# Antibody Fv variants modeled against YcfA-like protein

Target, YcfA-like protein: MLGLGNGLCSVRRHVGRIRRTWERVINGEADANLDFDDVITLLMALGFRQRVRGSHHALMRPKLDRPLTLQRAGNKAKPYQVRQVRAVILAYNLDLEV

Starting Fv, numbered sequentially along each chain: VH: QVQLQESGPGLVAPSQSLSITCTVSGFSLTSYYVNWVRQPPGKGLEWLGMIKTDGSTGYNSALKSRLSISKDNSKSQVFLKMNSLHTDDTARYYCARRRHLSLDYWGQGTTLTVSS VL: DIVLTQSPASLSASVGETVTITCRASGNINDRLAWYQQKQGKSPQLLVYYTQYLNDGVPSRFSGSGSGTQYSLKINSLQPDDFGSYYCQHGGYSTSTFGGGTKLEIK

Folding the sequences together gives this model.
């Protein structure tokens, strides 16, 4: 990322990656094949803030009653973590637009 | 305000082609898919197809050989083209925004009559 | 191709009654099901998305449920405004389909 040197191109790729992660989470067809960091990045783009302690990521957002806690175990998000993320997105009707 | 509005020719002869335009406002075609749905008089809803944010499409398999969906992101317009019209293509045609796998905003629809 | 079968095709009910409309899919659709209401002469309106979540502004007397191949929409304490047609819809990644509809009429 840092070595690419093209700021505008890098920003456009980052936004596109977030939207692709969003679509894969909502569609539910790739729950076993999403990078943990991509899921975290998606949540932050949806207005979450994170606190990291060891392998535990606590993600908090206004209007949520309790944090969403995700434990890192390797590079991939676990399917149950993706299901938790999808449920929060749907229950709170979260949106990347705007 | 999210809005979608269909415009089309109203009346078309059999064997000719239909072209309907969906003009959207309040959202970007780079952020949401748009679907086309039709409803013959007195009958149910029939899904026709969709166009995704990247411009790729999906179609109802029964109609796929006759359908083409395209868009112009800069004009906020989605286009439905249907060839080889039959009288049973007479229907109200809707465009609708897809969000969370569902159609959350619909246009008013435009009526197409296929008649000699 | 997924086929959705709605039942009943039509239903007469009185204000205050509770009704249930069902939608059966020809294969597992993994909760990717929506419900729409359409009043005479109007465009359809989204009621429920992803099986169970109410669209903004939809009264809580509507509820969706189901899993796998069997889904339902329940309307508690019918109001006069609830009469019209109801459609289920499966939203796949690249394709979609509607059920045949259920007409809900005042008795």
């Amino acid at each position: 990322m840092l070595g690419l040197g093209n700021g505008l191109c890098s920003v456009r790729r980052h936004v596109g990656r977030i939207r692709r992660t969003w679509e894969r989470v909502i569609n539910g067809e790739a729950d076993a094949n999403l990078d943990f960091d991509d899921v975290i990045t998606l949540l932050m783009a949806l207005g979450f803030r994170q606190r990291v302690r060891g392998s535990h990521h606590a993600l908090m957002r206004p209007k949520l009653d309790r944090p969403l806690t995700l434990q890192r175990a390797g590079n991939k998000a676990k399917p149950y973590q993706v299901r938790q993320v999808r449920a929060v997105i749907l229950a709170y009707n979260l949106d990347l637009e705007v | 305000q999210v809005q979608l509005q269909e415009s089309g020719p109203g009346l078309v002869a059999p064997s000719q082609s239909l072209s309907i335009t969906c003009t959207v406002s309040g959202f970007s075609l780079t952020s949401y898919y748009v679907n086309w749905v039709r409803q013959p008089p007195g009958k149910g809803l029939e899904w026709l197809g969709m166009i995704k944010t990247d411009g790729s499409t999906g179609y109802n398999s029964a109609l796929k050989s006759r359908l083409s969906i395209s868009k112009d992101n800069s004009k906020s317009q989605v286009f439905l083209k249907m060839n080889s019209l039959h009288t049973d293509d007479t229907a109200r045609y809707y465009c609708a925004r897809r969000r969370h796998l569902s159609l959350d905003y619909w246009g008013q629809g435009t009526t197409l009559t296929v008649s000699s | 191709d997924i086929v959705l079968t709605q039942s009943p095709a039509s239903l007469s009910a009185s204000v205050g009654e509770t009704v249930t409309i069902t939608c059966r899919a020809s294969g597992n659709i993994n909760d990717r099901l929506a419900w729409y209401q359409q009043k005479q002469g109007k465009s359809p309106q989204l009621l429920v998305y992803y099986t169970q979540y109410l669209n903004d502004g939809v009264p809580s007397r509507f509820s969706g449920s189901g899993s796998g191949t069997q889904y339902s929409l329940k309307i508690n304490s019918l109001q006069p405004d609830d009469f019209g047609s109801y459609y289920c819809q499966h939203g796949g990644y690249s394709t979609s389909t509607f059920g045949g509809g259920t007409k809900l009429e005042i008795k």

All structures were modeled, and every effect on binding is a prediction drawn from them rather than a measurement.

## 1. Heavy-chain L101T

Heavy-chain L101T, in CDR-H3, left computed binding essentially unchanged. Leucine had rested against target I26, which the shorter, more polar threonine only grazed. The tolerance suggested that this hydrophobic contact contributed little, although small gains and losses elsewhere may have masked its value. The starting design remained the parent.

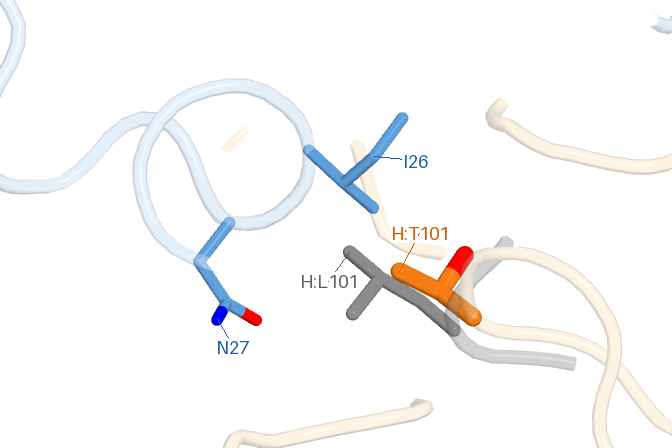
Heavy-chain L101T near target I26 and N27, with the old side chain in gray, the new one in orange and target residues in blue. In every panel, a dashed line is a polar contact in that particular model; the text follows the consensus of the predictions, so the two can differ.

## 2. Heavy-chain R99Y

The CDR-H3 mutation heavy-chain R99Y was strongly disfavored by the calculation. Arginine had formed a salt bridge with target D95 and hydrogen bonds to the N93 side chain and the backbone of N93 and L94. Tyrosine could not reproduce that charged network, a possible cause of the decline, but the variant could not be placed reliably on the target. R99 was kept.

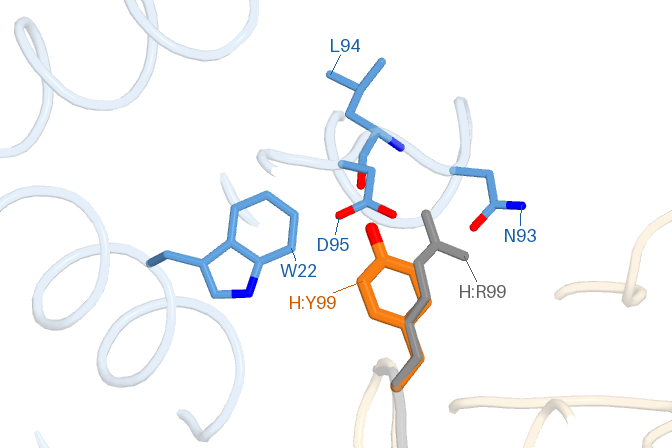
Heavy-chain R99Y, superimposed on the parent's pose, with target W22, N93, L94 and D95.

## 3. Light-chain Y49R

For the framework mutation light-chain Y49R, the predicted effect was neutral. Like tyrosine, arginine hydrogen-bonded to target N93 and the L90 backbone, but it gave up the ring's packing against L90. Either side chain seemed able to serve as a hydrogen-bond donor here, and the parent was unchanged.

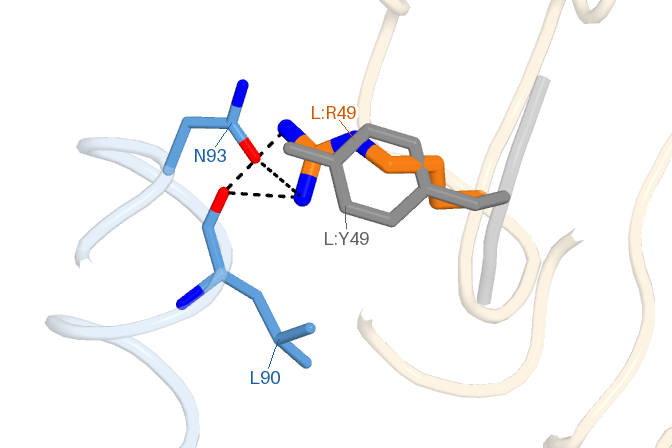
Light-chain Y49R beside target L90 and N93.

## 4. Heavy-chain Y33F

Heavy-chain Y33F, in CDR-H1, was predicted to bind about as tightly as the parent. Both rings lay against E23 on a target helix, implying that the hydroxyl was dispensable in this background. The mutation was not retained.

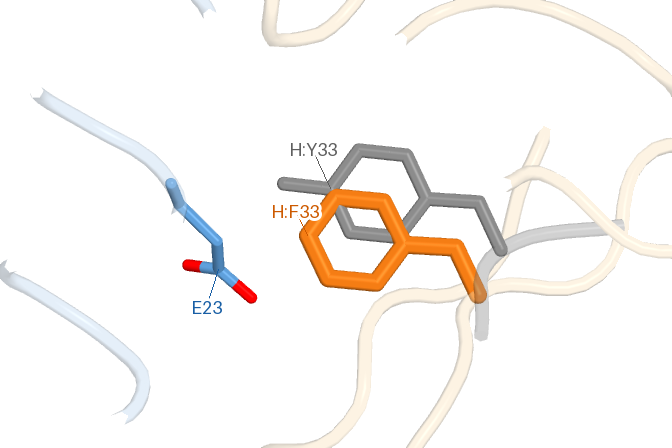
Heavy-chain Y33F beside target E23.

## 5. Heavy-chain Y32K, T53D and R99Q

Combining heavy-chain Y32K (CDR-H1), T53D (CDR-H2) and R99Q (CDR-H3) made no appreciable difference to computed binding. K32 replaced a hydrogen bond to target D95 with a salt bridge, though it also approached the like-charged target R19. D53 paired with R19, where threonine had made no lasting contact. Q99 only brushed the loop that arginine had held. The new ion pairs may have offset that loss, and none of the mutations was carried forward from this variant.

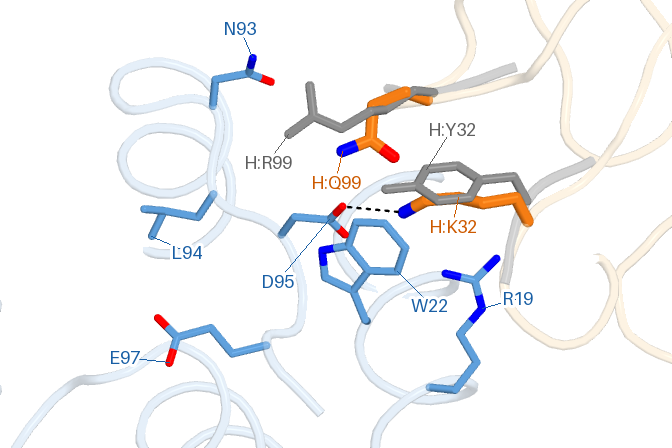
Heavy-chain R99Q and Y32K with target R19, W22, N93, L94, D95 and E97.

## 6. Heavy-chain Y32N and light-chain R32H

With heavy-chain Y32N (CDR-H1) and light-chain R32H (CDR-L1), computed binding went down sharply. In the parent, the tyrosine had hydrogen-bonded to target D95 and the arginine to the backbone of target N27. The shorter replacements may have reached neither partner, but no dependable complex emerged and the loss could not be assigned to either mutation. Both were discarded.

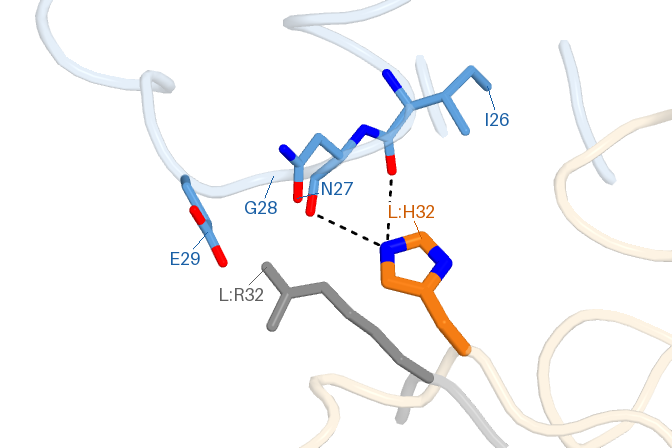
Light-chain R32H with target I26, N27, G28 and E29.

## 7. Heavy-chain Y32K

The predicted effect of heavy-chain Y32K alone was positive. The tyrosine's hydrogen bond to target D95 became a salt bridge, with no other contact changes. A flexible cation evidently suited this acidic loop residue better than a neutral hydroxyl. This variant became the parent.

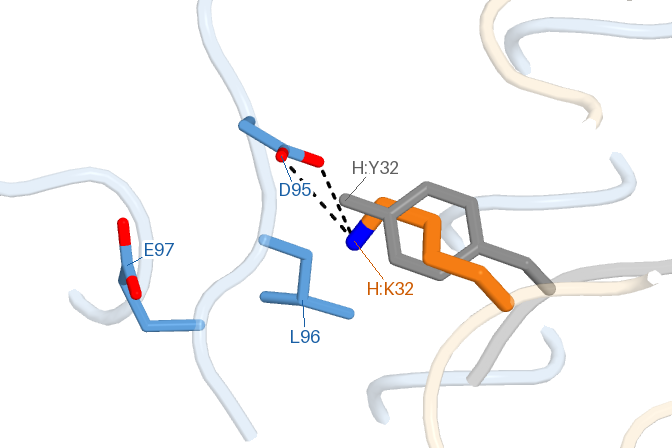
Heavy-chain Y32K with target D95, L96 and E97.

## 8. Heavy-chain R99T

Heavy-chain R99T was predicted to bind more weakly. Threonine made no persistent target contact, forfeiting the arginine's interactions with N93, L94 and D95. Although light-chain Y50 gained contact with target I26 and light-chain Y93 a hydrogen bond to target E23, these apparently did not compensate for a side chain too short to reach the loop. The parent was kept.

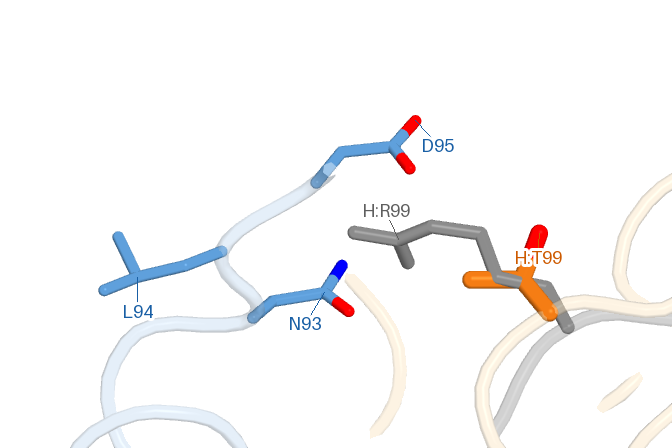
Heavy-chain R99T with target N93, L94 and D95.

## 9. Heavy-chain R99F with light-chain D56H and G92S

The calculation favored heavy-chain R99F together with light-chain D56H (CDR-L2) and G92S (CDR-L3). Phenylalanine exchanged the arginine's polar network for packing against target W22, N93 and D95. H56 lost the aspartate's hydrogen bond to target N93, and light-chain position 92 stayed off the target. Light-chain Y50 and Y93 both gained contact with target I26.

No mutation could be credited individually. The contrast with R99Y might reflect the absent hydroxyl, the accompanying mutations, or heavy-chain K32 now supplying a charge partner for D95. All three mutations entered the parent.

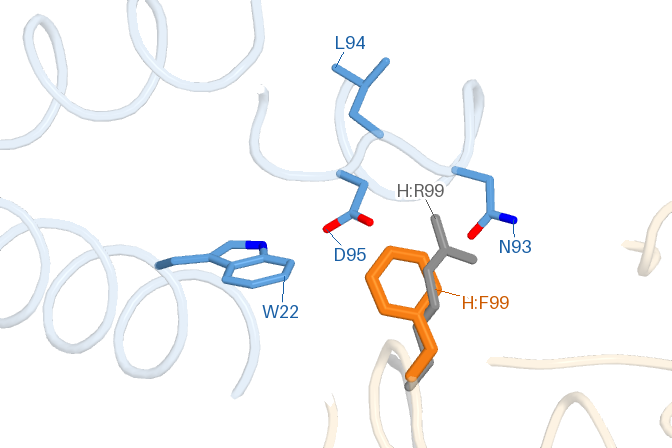
Heavy-chain R99F with target W22, N93, L94 and D95.

## 10. Light-chain Y49R

When light-chain Y49R was introduced into this parent, computed binding went up. Here the tyrosine had engaged only target L90, no longer reaching N93. Arginine kept the hydrogen bond to the L90 backbone and restored both hydrogen bonding and packing with N93, while heavy-chain H100 gained contact with target I26. The mutation had been neutral in variant 3, plausibly because tyrosine was then still engaging N93 itself. R49 was carried forward.

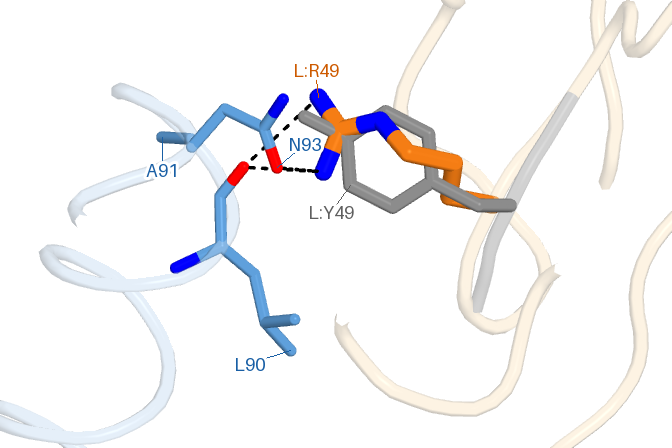
Light-chain Y49R with target L90, A91 and N93.

## 11. Heavy-chain S31N and R98E

The variant carrying heavy-chain S31N (CDR-H1) and R98E (CDR-H3) was predicted to bind more tightly. S31 had by now only a marginal contact with target R19, whereas N31 hydrogen-bonded to it through the binder's backbone. Neither residue at position 98 had a stable target contact. Elsewhere in the heavy chain, K52 formed a salt bridge with target E23, F99 reached target L94 and H100 reached target I89. This pattern suggested that the loops had settled differently, though the responsible mutation was not isolated. Both were adopted.

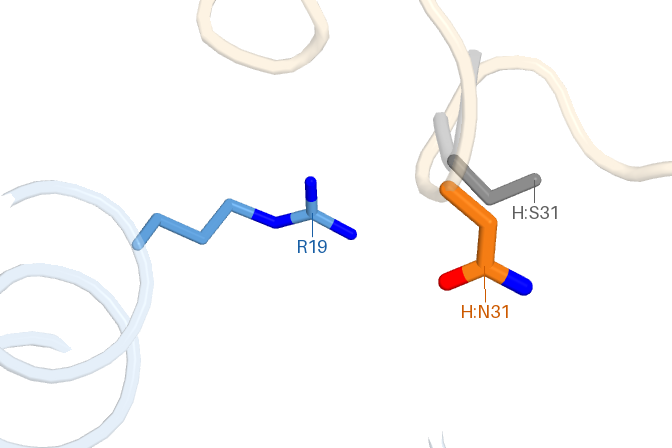
Heavy-chain S31N beside target R19.

## 12. Heavy-chain N31E

Heavy-chain N31E was neither favored nor disfavored by the calculation. Glutamate preserved the backbone hydrogen bond to target R19 but formed no salt bridge with it, consistent with a contact that depended little on the side chain. N31 stayed in the parent.

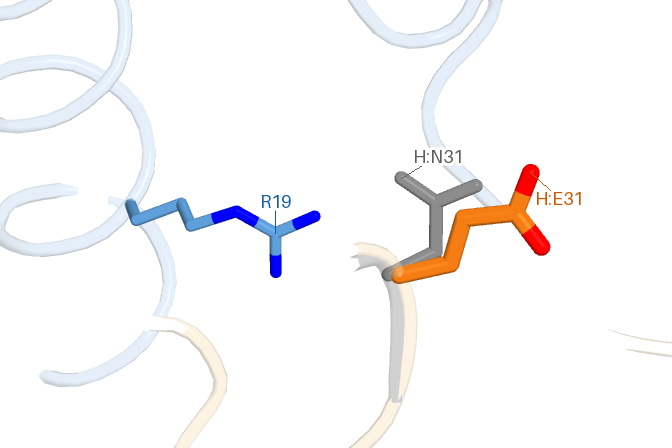
Heavy-chain N31E beside target R19.

## 13. Heavy-chain F99L with light-chain Y53R and Y93W

Heavy-chain F99L, combined with light-chain Y53R (CDR-L2) and Y93W (CDR-L3), had a negative predicted effect. L99 lost the phenylalanine's contacts with target W22 and L94, and R53 touched target L90 but no longer A91. W93 kept the tyrosine's contacts with target E23, I26 and N27, adding W22 and a hydrogen bond to the E23 backbone. However, hydrogen bonds from heavy-chain N31 to target R19 and heavy-chain H100 to target W22 disappeared. The losses seemed to outweigh the gains, without identifying a single cause, and the set was dropped.

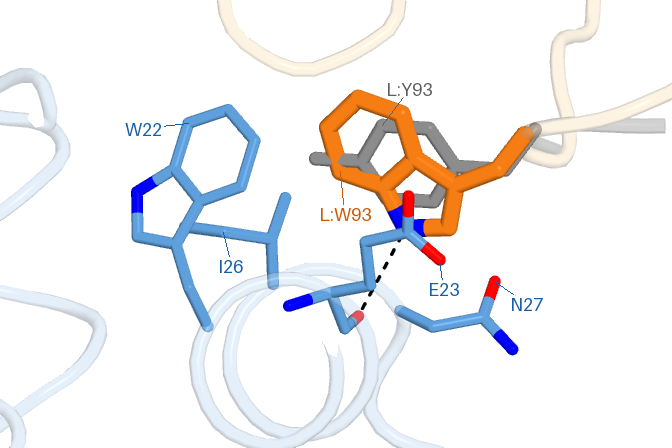
Light-chain Y93W with target W22, E23, I26 and N27.

## 14. Light-chain N55Y

Computed binding held level with light-chain N55Y, in CDR-L2. Neither side chain engaged the target consistently. Heavy-chain K32 gained a salt bridge with target E97 while heavy-chain F99 and H100 lost some contact with target W22, indirect shifts that may have canceled. The parent was retained.

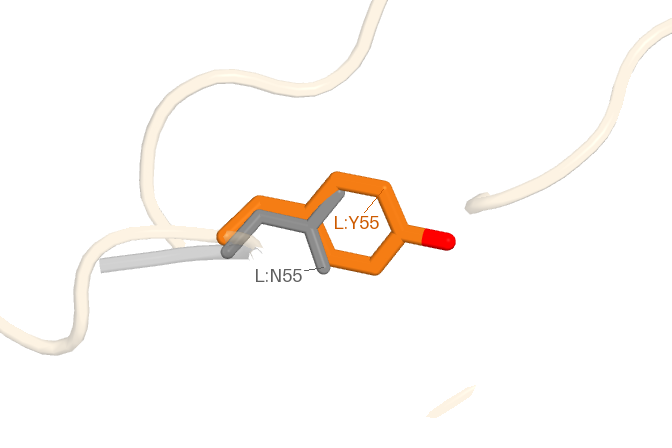
Light-chain N55Y, with no target residue close enough to be shown.

## 15. Light-chain Y93R

Light-chain Y93R lowered computed binding. The tyrosine ring had covered E23, I26 and N27 on the target helix, whereas the arginine residue offered only a hydrogen bond from its backbone to N27. Heavy-chain contacts with target R19 and W22 also diminished. A flat ring probably suited this surface better than a flexible cation, despite the nearby E23. Y93 was kept.

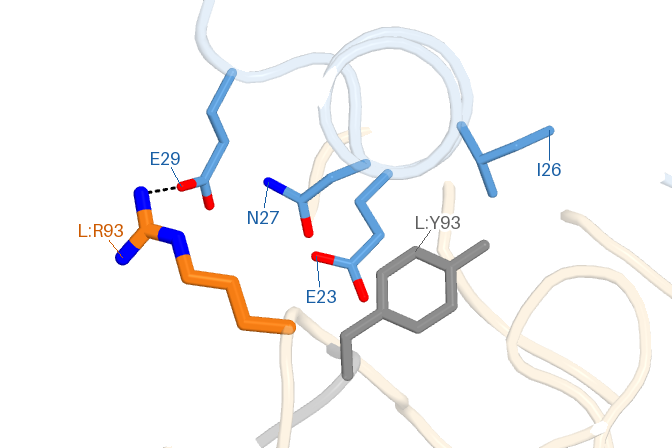
Light-chain Y93R with target E23, I26, N27 and E29.

## 16. Heavy-chain Y33W

Heavy-chain Y33W was predicted to bind much more weakly. In this parent, tyrosine both lay against target E23 and hydrogen-bonded to it, but tryptophan scarcely met it. The salt bridge from heavy-chain K52 to E23 was lost, as were light-chain contacts with target I26 and E29. Since phenylalanine had been tolerated earlier, the indole's bulk was a likelier cause than the missing hydroxyl. The mutation was rejected.

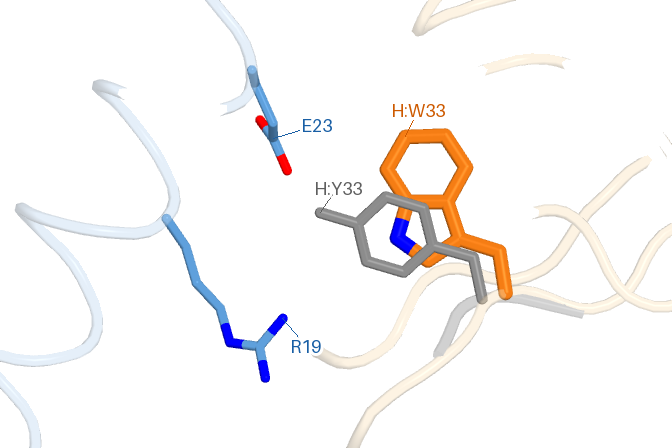
Heavy-chain Y33W with target R19 and E23.

## 17. Heavy-chain T53D

On its own, heavy-chain T53D had no clear predicted effect. Threonine had lightly touched target R19. Aspartate formed a salt bridge with target R20, as did neighboring heavy-chain D54, but D53 also sat near target E23, and heavy-chain K52 near R20. Attraction and repulsion may have balanced on this mixed-charge surface, and the parent stood.

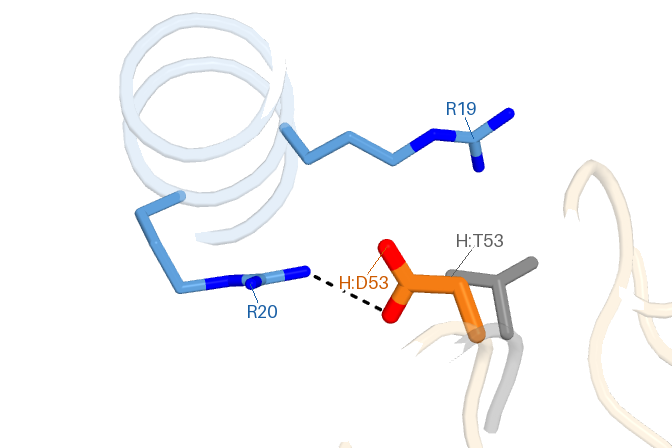
Heavy-chain T53D with target R19 and R20.

## Final design and what the predictions favor

Variant 11 was the best overall, with a confidently modeled interface and far tighter predicted binding than the starting Fv. It carried heavy-chain S31N, Y32K, R98E and R99F, and light-chain Y49R, D56H and G92S.

Final Fv: VH: QVQLQESGPGLVAPSQSLSITCTVSGFSLTNKYVNWVRQPPGKGLEWLGMIKTDGSTGYNSALKSRLSISKDNSKSQVFLKMNSLHTDDTARYYCAREFHLSLDYWGQGTTLTVSS VL: DIVLTQSPASLSASVGETVTITCRASGNINDRLAWYQQKQGKSPQLLVRYTQYLNHGVPSRFSGSGSGTQYSLKINSLQPDDFGSYYCQHGSYSTSTFGGGTKLEIK

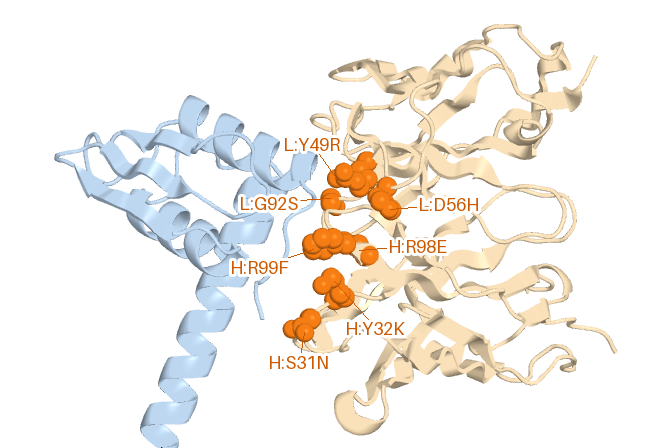
The final complex, with the target in pale blue, the binder in pale orange and side chains differing from the start as orange spheres.

At the target's N93–D95 loop, the predictions favored a cation for D95, supplied by heavy-chain K32, and a long donor at light-chain 49 reaching N93 and the L90 backbone. Heavy-chain 99 was best served by arginine or, alongside other mutations, phenylalanine. Heavy-chain H100, never varied, linked this loop to target W22, I26, I89 and L90.

On the target helices, the preferred design placed tyrosines at heavy-chain 33 against E23, light-chain 93 across E23, I26 and N27, and light-chain 50 and 53 over L90. Heavy-chain K52 and light-chain R32 paired with target E23 and E29, respectively.

The calculations argued against tryptophan at heavy-chain 33, arginine at light-chain 93, threonine or tyrosine at heavy-chain 99 in the backgrounds tested, and shortening residue 32 of both chains together. Acidic side chains added near target R19 and R20 offered no predicted gain.